Biochemist: What are we starting from, and how does it sit?

Structural biologist: The target is an MmcQ/YjbR family DNA-binding protein from Sphingomonas, possibly just one domain of it, and the binder is a nanobody. All the structures and outcomes here are computer predictions, and real binding may differ.

Biochemist: Here is the target sequence: MTDFLSRIRDIAMLLPGTTEQGGDGEIHFLVKGSPFLRVSGTSSAIHLCVADEGQEPHWSEVTLSADSDWTLVEDRIARSWELVAPTELLEAGGR

And the starting nanobody, numbered sequentially along its chain: QVQLQESGGGLVQPGGSLRLSCAASGTPISDLLMGWYRQAPGKERELVASILFSGRTFYAESVEGRFTISRDNVKNTLYLQMNSLKPEDTAMYYCRDALSNSWGQGTQVTVSS

This is the structural model for those sequences.
């Protein structure tokens, strides 16, 4: 359980402008004050923003397990950050 | 246990360039989750650039367009190319692997006219 949260935090905090707010069994990661990643009280479920081509962003749940592909999880976190981050940060980094 | 060693710092004039290196040993660099950080006197350490497992890179707004992070999996080395340096870039620069929370010893960059 706590291993997933620690790795999620490690990934999220490598995205510029990211801050963490915790409490009441849920941890939020924000970019310039806008949330892009939430970790539930179980810490095996995370919520992040997704958007298919041409669609508006929406929140989606990803369930983590010992078999999770962490490269894929990393990519989903980074994409959520991209959907939420101010344009200035997008021009500075990200692919 | 990963071990990290920075090099390449020095004294340069404004507008100059430096390339920092961070040699990793003990683990292939492609398995690490790495970034460059800096700490100026009297300030908190800040993330400057990062590179994720996929090779995607991210930069602090203050260095946008001037710095480039990269890695060489053959040499097991992380790089930070710093161009158009400003006095505000003066700091001790550290590389870090977030997974193990391992830090290098730092390399000083001083930008002064």
């Amino acid at each position: 359980m706590t291993d997933f949260l620690s790795r999620i935090r490690d990934i999220a905090m490598l995205l510029p402008g990211t801050t963490e707010q915790g409490g009441d069994g849920e941890i939020h990661f924000l970019v310039k004050g806008s949330p892009f990643l939430r970790v539930s009280g179980t810490s095996s479920a995370i919520h992040l923003c997704v958007a298919d081509e041409g669609q508006e962003p929406h929140w989606s749940e990803v369930t983590l397990s010992a078999d999770s592909d962490w490269t894929l999880v990393e990519d989903r976190i980074a994409r959520s950050w991209e959907l939420v981050a101010p344009t200035e940060l997008l021009e500075a980094g990200g692919r | 246990q990963v071990q990290l060693q920075e090099s390449g710092g020095g004294l340069v004039q404004p507008g100059g360039s430096l390339r920092l290196s961070c040699a990793a040993s003990g683990t292939p660099i492609s398995d690490l989750l790495m970034g460059w950080y800096r700490q100026a006197p009297g300030k908190e350490r800040e993330l400057v650039a990062s590179i994720l497992f996929s090779g995607r890179t991210f930069y602090a707004e203050s260095v946008e367009g001037r710095f480039t992070i990269s890695r060489d999996n053959v040499k097991n080395t992380l790089y930070l190319q710093m161009n158009s340096l400003k006095p505000e870039d003066t700091a001790m620069y550290y590389c870090r692997d977030a997974l193990s929370n391992s830090w290098g010893q730092g390399t000083q960059v001083t930008v002064s006219s």

What touches what?

Structural biologist: The binder's L33, L47, S50 and L52 gather around L14 on a target helix, and its F58 lies against target L15, P16 and W81. Binder F53 meets E74 on another target helix, while binder R56 and E61 form salt bridges at the edges.

Biochemist: Round one makes the binder edits L52→T and F58→V. What happens?

Structural biologist: Predicted binding is far weaker, with no reliable pose. In CDR2, L52 covers target L14 and E74, and F58 covers target L15, P16 and W81. Both replacements are smaller and may leave hydrophobic surface exposed, but their effects can't be separated.

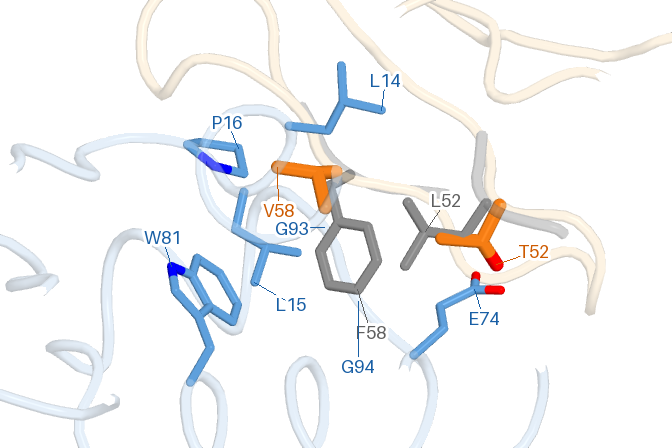
L52→T and F58→V overlaid on the earlier pose near target L14, P16 and W81, with old side chains gray, new ones orange and target residues blue. Here and below, any dashes link polar atoms that lie close in one sampled model; the discussion ignores those that don't recur across predictions.

Biochemist: What about T57→Q with F58→W?

Structural biologist: The calculation strongly disfavors the pair and cannot place the binder with confidence. T57 has no consistent target contact to lose, so I suspect tryptophan fits poorly between target P16 and W81, though glutamine could contribute.

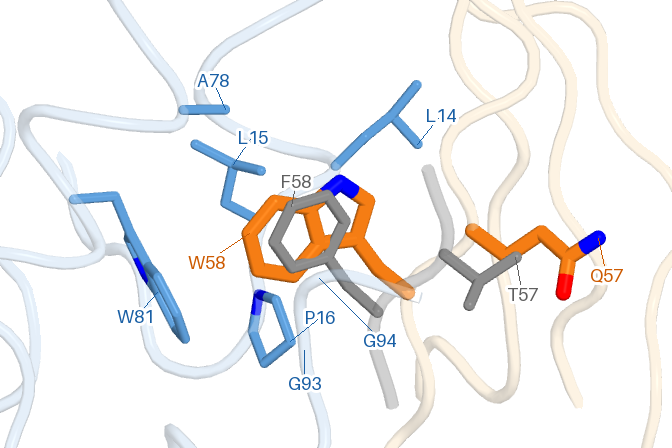
T57→Q and F58→W with target L15, P16 and W81.

Biochemist: And L33→P with A98→E?

Structural biologist: Computed binding drops sharply, and the pose becomes uncertain. L33 in CDR1 rests on target D10, I11 and L14, and A98 in CDR3 also touches D10. Proline may distort its loop, and glutamate would bring a negative charge beside that aspartate.

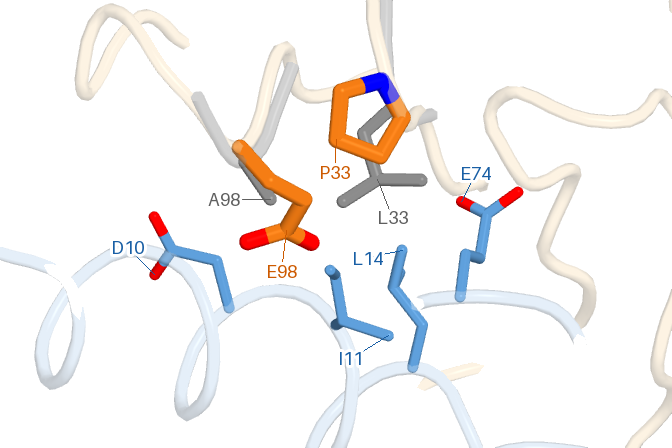
L33→P and A98→E with target D10, I11 and L14.

Biochemist: What does R56→S do alone?

Structural biologist: Predicted binding hardly changes, so the starting design stays. R56 forms salt bridges with target D75 and E82, while serine makes no lasting contact. The arginine also lies near the target's positive R79, and that repulsion may offset the attraction.

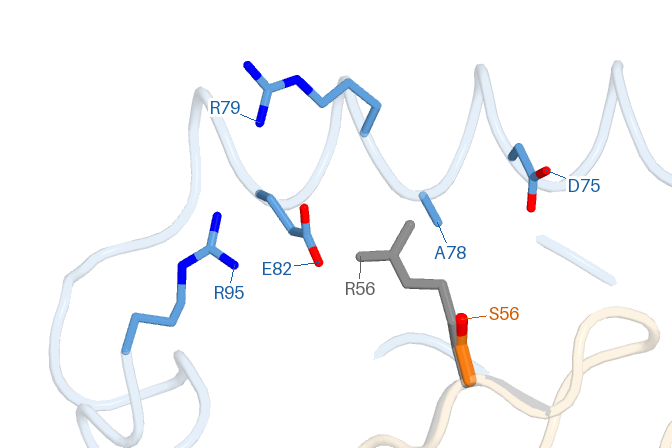
R56→S with target D75, R79 and E82.

Biochemist: How does L52→E with Y59→F fare?

Structural biologist: It is heavily disfavored by the calculation, leaving no dependable pose. Y59 only grazes target P16 and L89 and loses just a hydroxyl. The likelier problem is an acid replacing the leucine that sits against the target's nonpolar L14 and acidic E74.

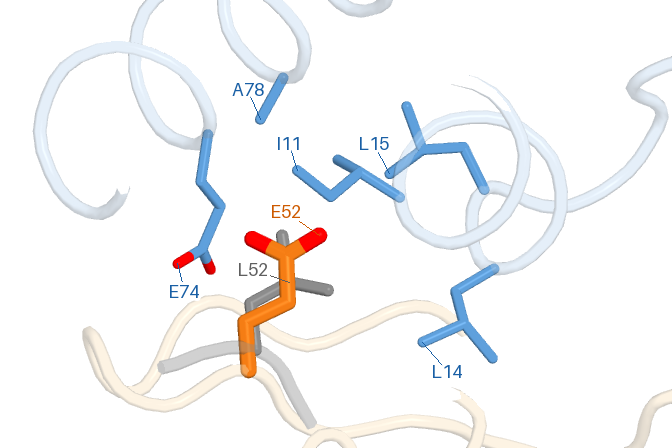
L52→E overlaid on the earlier pose near target L14 and E74.

Biochemist: Suppose the edits are L52→W and T57→L.

Structural biologist: Computed binding goes down steeply, without a trustworthy placement. Tryptophan is hydrophobic but may be too bulky for leucine's spot against target L14 and E74. With position 57 changing too, that remains an inference.

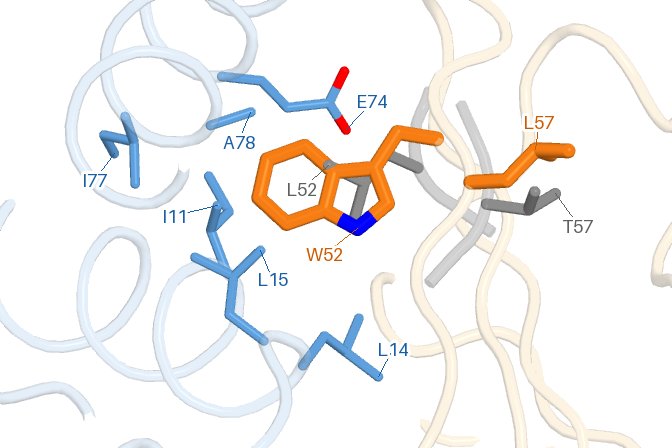
L52→W and T57→L with target L14, E74 and A78.

Biochemist: Next, F53→L with F58→R?

Structural biologist: Predicted binding is much weaker, and no clear pose emerges. F53 lies against target E74 and hydrogen-bonds to it through the backbone, which leucine could in principle still do. Arginine at 58 would put a charge on the target's hydrophobic L15, P16 and W81, perhaps the larger cost.

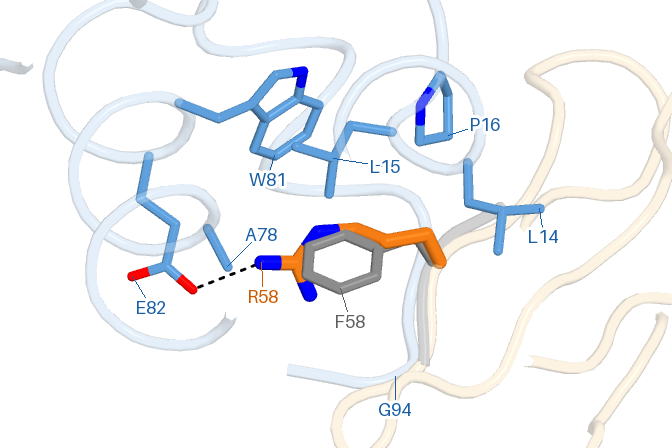
F58→R with target L15, P16 and W81.

Biochemist: What comes of S50→R and A98→E?

Structural biologist: The calculation disfavors them by a wide margin and finds no convincing arrangement. The small S50 touches target L14 and hydrogen-bonds to its backbone, where arginine probably lacks room. Glutamate at 98 may again be repelled by target D10.

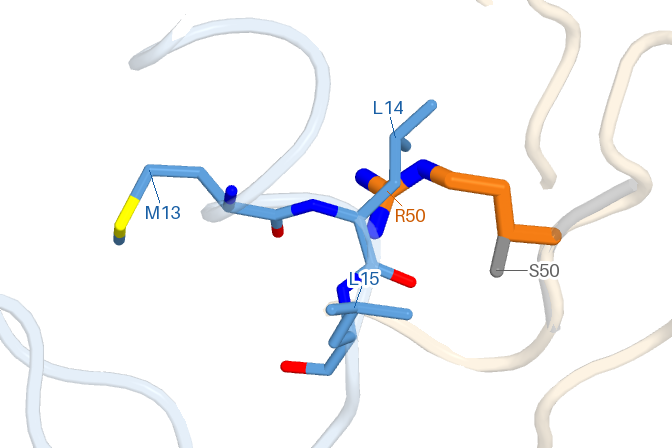
S50→R overlaid on the earlier pose near target M13, L14 and L15.

Biochemist: And F53→Y with F58→W, keeping both aromatic?

Structural biologist: Computed binding falls a long way, and the pose is unresolved. The original rings meet target E74 and the patch around target W81, respectively. Both pairs containing F58→W fare badly, which suggests that this patch needs a particular ring shape, although the edit never appears alone.

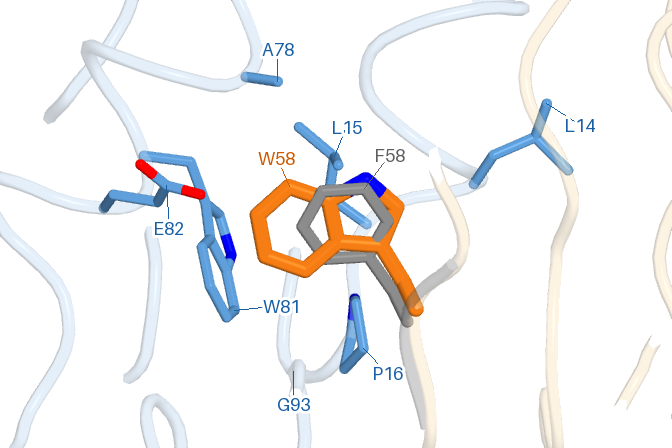
F58→W with target L15, P16 and W81.

Biochemist: What about L52→D by itself?

Structural biologist: Predicted binding is far weaker, with no credible pose, and here a single edit is responsible. Aspartate likely covers target L14 poorly and repels target E74. Together with the threonine, glutamate and tryptophan variants, this suggests a need for a medium-sized hydrophobic side chain.

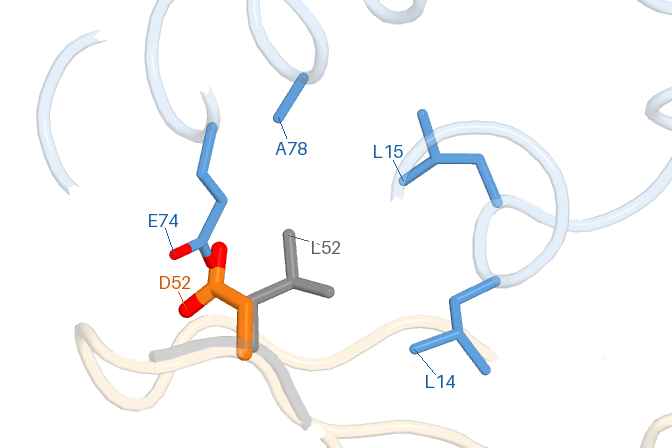
L52→D overlaid on the earlier pose near target L14 and E74.

Biochemist: How does F53→I do?

Structural biologist: Computed binding goes up, making this the best design so far. Isoleucine keeps the backbone hydrogen bond to target E74 but gives up the ring's packing against it. Lost contact doesn't explain a gain, though a side chain branched near the backbone might suit the loop's shape.

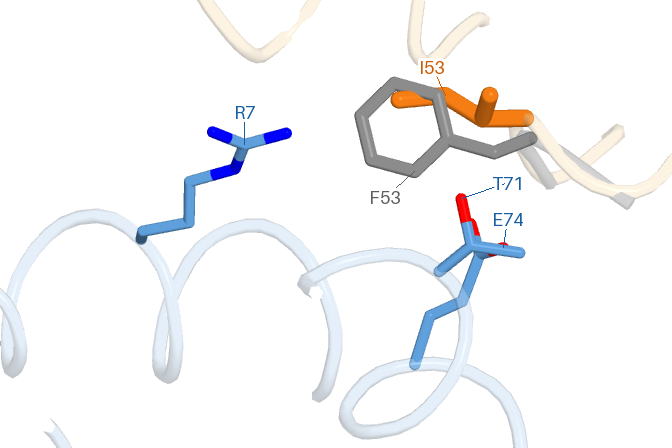
F53→I with target R7, T71 and E74.

Biochemist: From there, I53→L?

Structural biologist: Predicted binding is weaker, so I53 stays. Leucine keeps the backbone hydrogen bond and restores packing on target E74. Both phenylalanine and leucine make that extra contact and trail isoleucine, so shape appears to matter more than added contact.

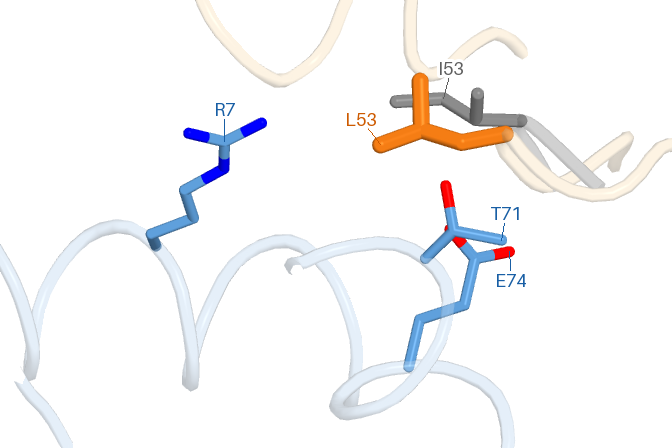
I53→L with target R7, T71 and E74.

Biochemist: What happens with L33→H?

Structural biologist: Computed binding is about level, and L33 is retained. Histidine keeps target I11 and L14 but trades D10 for E74. Binder L47, R56 and A98 gain contacts with target P16, A78 and L14, respectively, while binder I53 loses its hydrogen bond and L99 leaves target R7. The changes may roughly cancel.

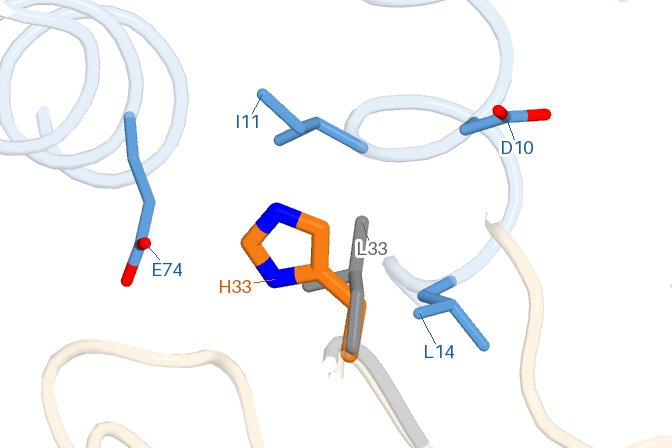
L33→H with target D10, I11, L14 and E74.

Biochemist: And S50→R together with R56→L?

Structural biologist: The calculation disfavors this pair, and the binder adopts a different pose. Position 50 loses its hydrogen bond to target L14, with arginine instead touching target A78 and forming a salt bridge with D75. Position 56 exchanges its salt bridges for target W81 and G93. Perhaps arginine cannot fit the serine's site, but the edits aren't separated.

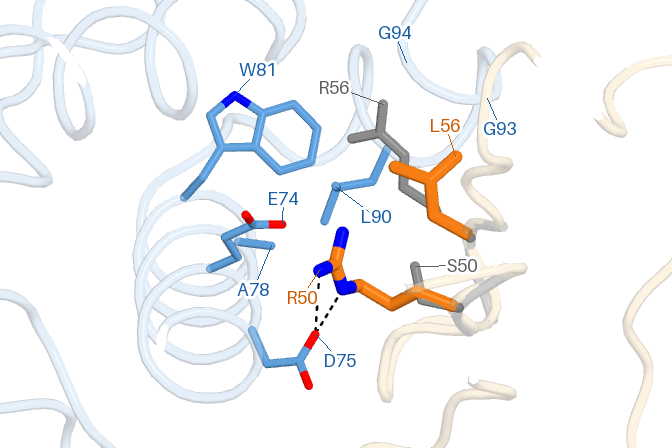
S50→R and R56→L near target D75, A78 and W81, with the old binder overlaid on the new pose.

Biochemist: What does F58→L do?

Structural biologist: Computed binding goes down, and F58 stays. Leucine still reaches target L15, P16 and W81 but misses G94, which phenylalanine touches in the best design so far. Binder Y59 also loses target A92, while binder A98 gains target L14. The flat ring probably fills this site better than leucine does.

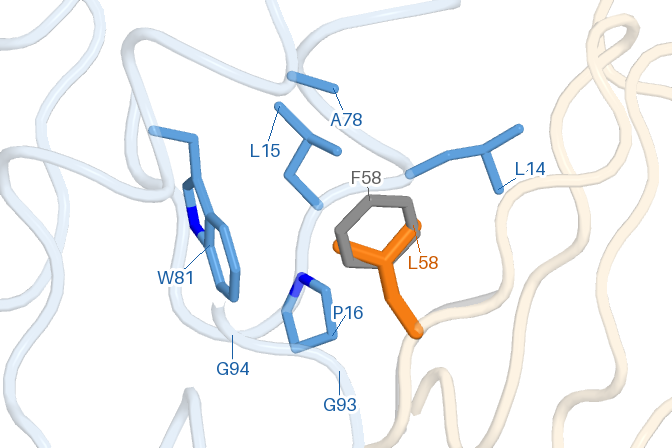
F58→L with target L15, P16, W81 and G94.

Biochemist: How about Y59→V?

Structural biologist: The calculation has no real preference, so the edit isn't kept. Tyrosine now lies against target A92 and G93. Valine keeps A92 and adds a backbone-to-backbone hydrogen bond with it, suggesting that the ring is dispensable.

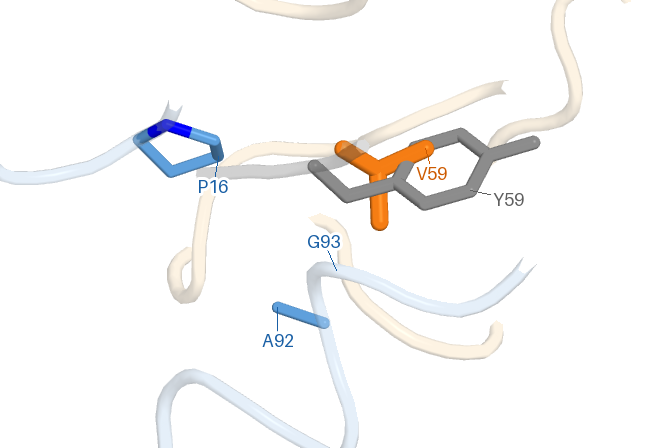
Y59→V with target P16, A92 and G93.

Biochemist: And Y59→S with L99→G?

Structural biologist: Predicted binding is stronger, and both edits enter the best design so far. Serine gives up target A92 and G93 and just brushes P16. Glycine in CDR3 gives up target R7 and only skims D10. These contacts don't account for the gain. Less bulk may let the binder settle better, but neither edit can be credited alone.

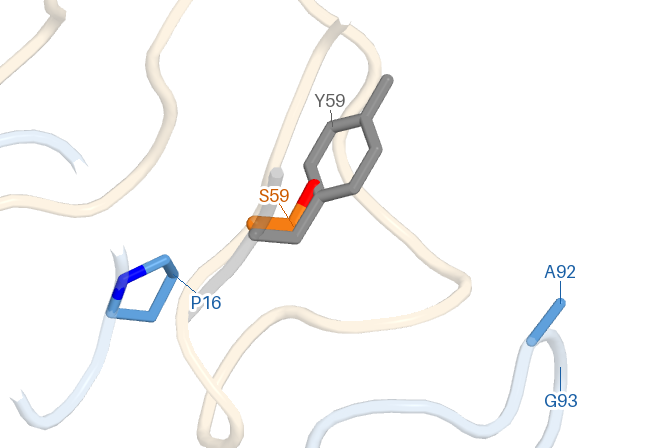
Y59→S with target P16, A92 and G93.

Biochemist: What about R56→L with T57→Y?

Structural biologist: The calculation favors the pair, and both are carried forward. Position 56 trades its remaining salt bridge, with target E82, for packing on target D75 and R95. Tyrosine reaches target G94, whereas threonine had no stable contact. The added packing may help, though the shares are unknown. R56→L also appeared in the disfavored pair with S50→R, which casts more suspicion on that arginine.

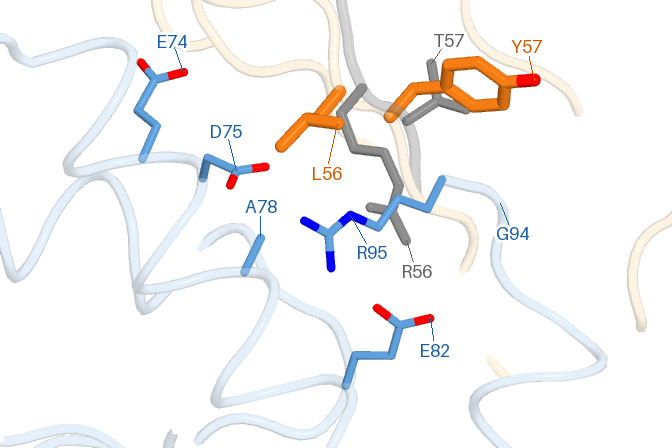
R56→L and T57→Y with target D75, E82, G94 and R95.

Biochemist: Which design is best overall?

Structural biologist: The one carrying F53→I, R56→L, T57→Y, Y59→S and L99→G. Its predicted binding is far stronger than the starting design's, and its interface is modelled with confidence.

Its sequence is: QVQLQESGGGLVQPGGSLRLSCAASGTPISDLLMGWYRQAPGKERELVASILISGLYFSAESVEGRFTISRDNVKNTLYLQMNSLKPEDTAMYYCRDAGSNSWGQGTQVTVSS

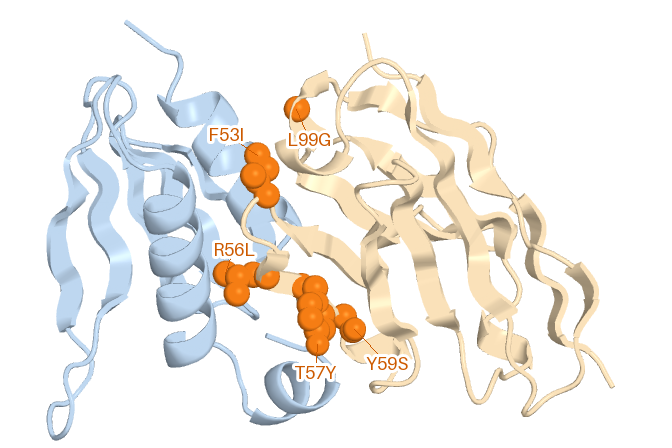
The final complex, with the target pale blue, the binder pale orange and side chains that differ from the start as orange spheres.

Biochemist: So what does this target want from a binder?

Structural biologist: The predictions favor a close hydrophobic fit around target L14 and the neighboring L15, P16, A78 and W81. On the binder, that means leucine at 52, phenylalanine at 58 and a small serine at 50 to hydrogen-bond to the target backbone. Binder L33 and L47 complete the cover, with histidine tolerated at 33. Isoleucine is preferred at 53, where the backbones of binder I53 and S54 hydrogen-bond to target E74.

At the edges, the calculation favors binder L56 with Y57, against the target's D75, G94 and R95, and small residues at 59 and 99, each as a pair. The salt bridges from position 56 seem expendable, while the one from binder E61 to target K32 remains untested.

The clearest things to avoid in these predictions are an acid at binder 52 and leucine in place of F58. Other replacements at those positions, arginine at 50, proline at 33 and glutamate at 98 beside target D10 also look unfavorable, though that evidence comes only from paired edits.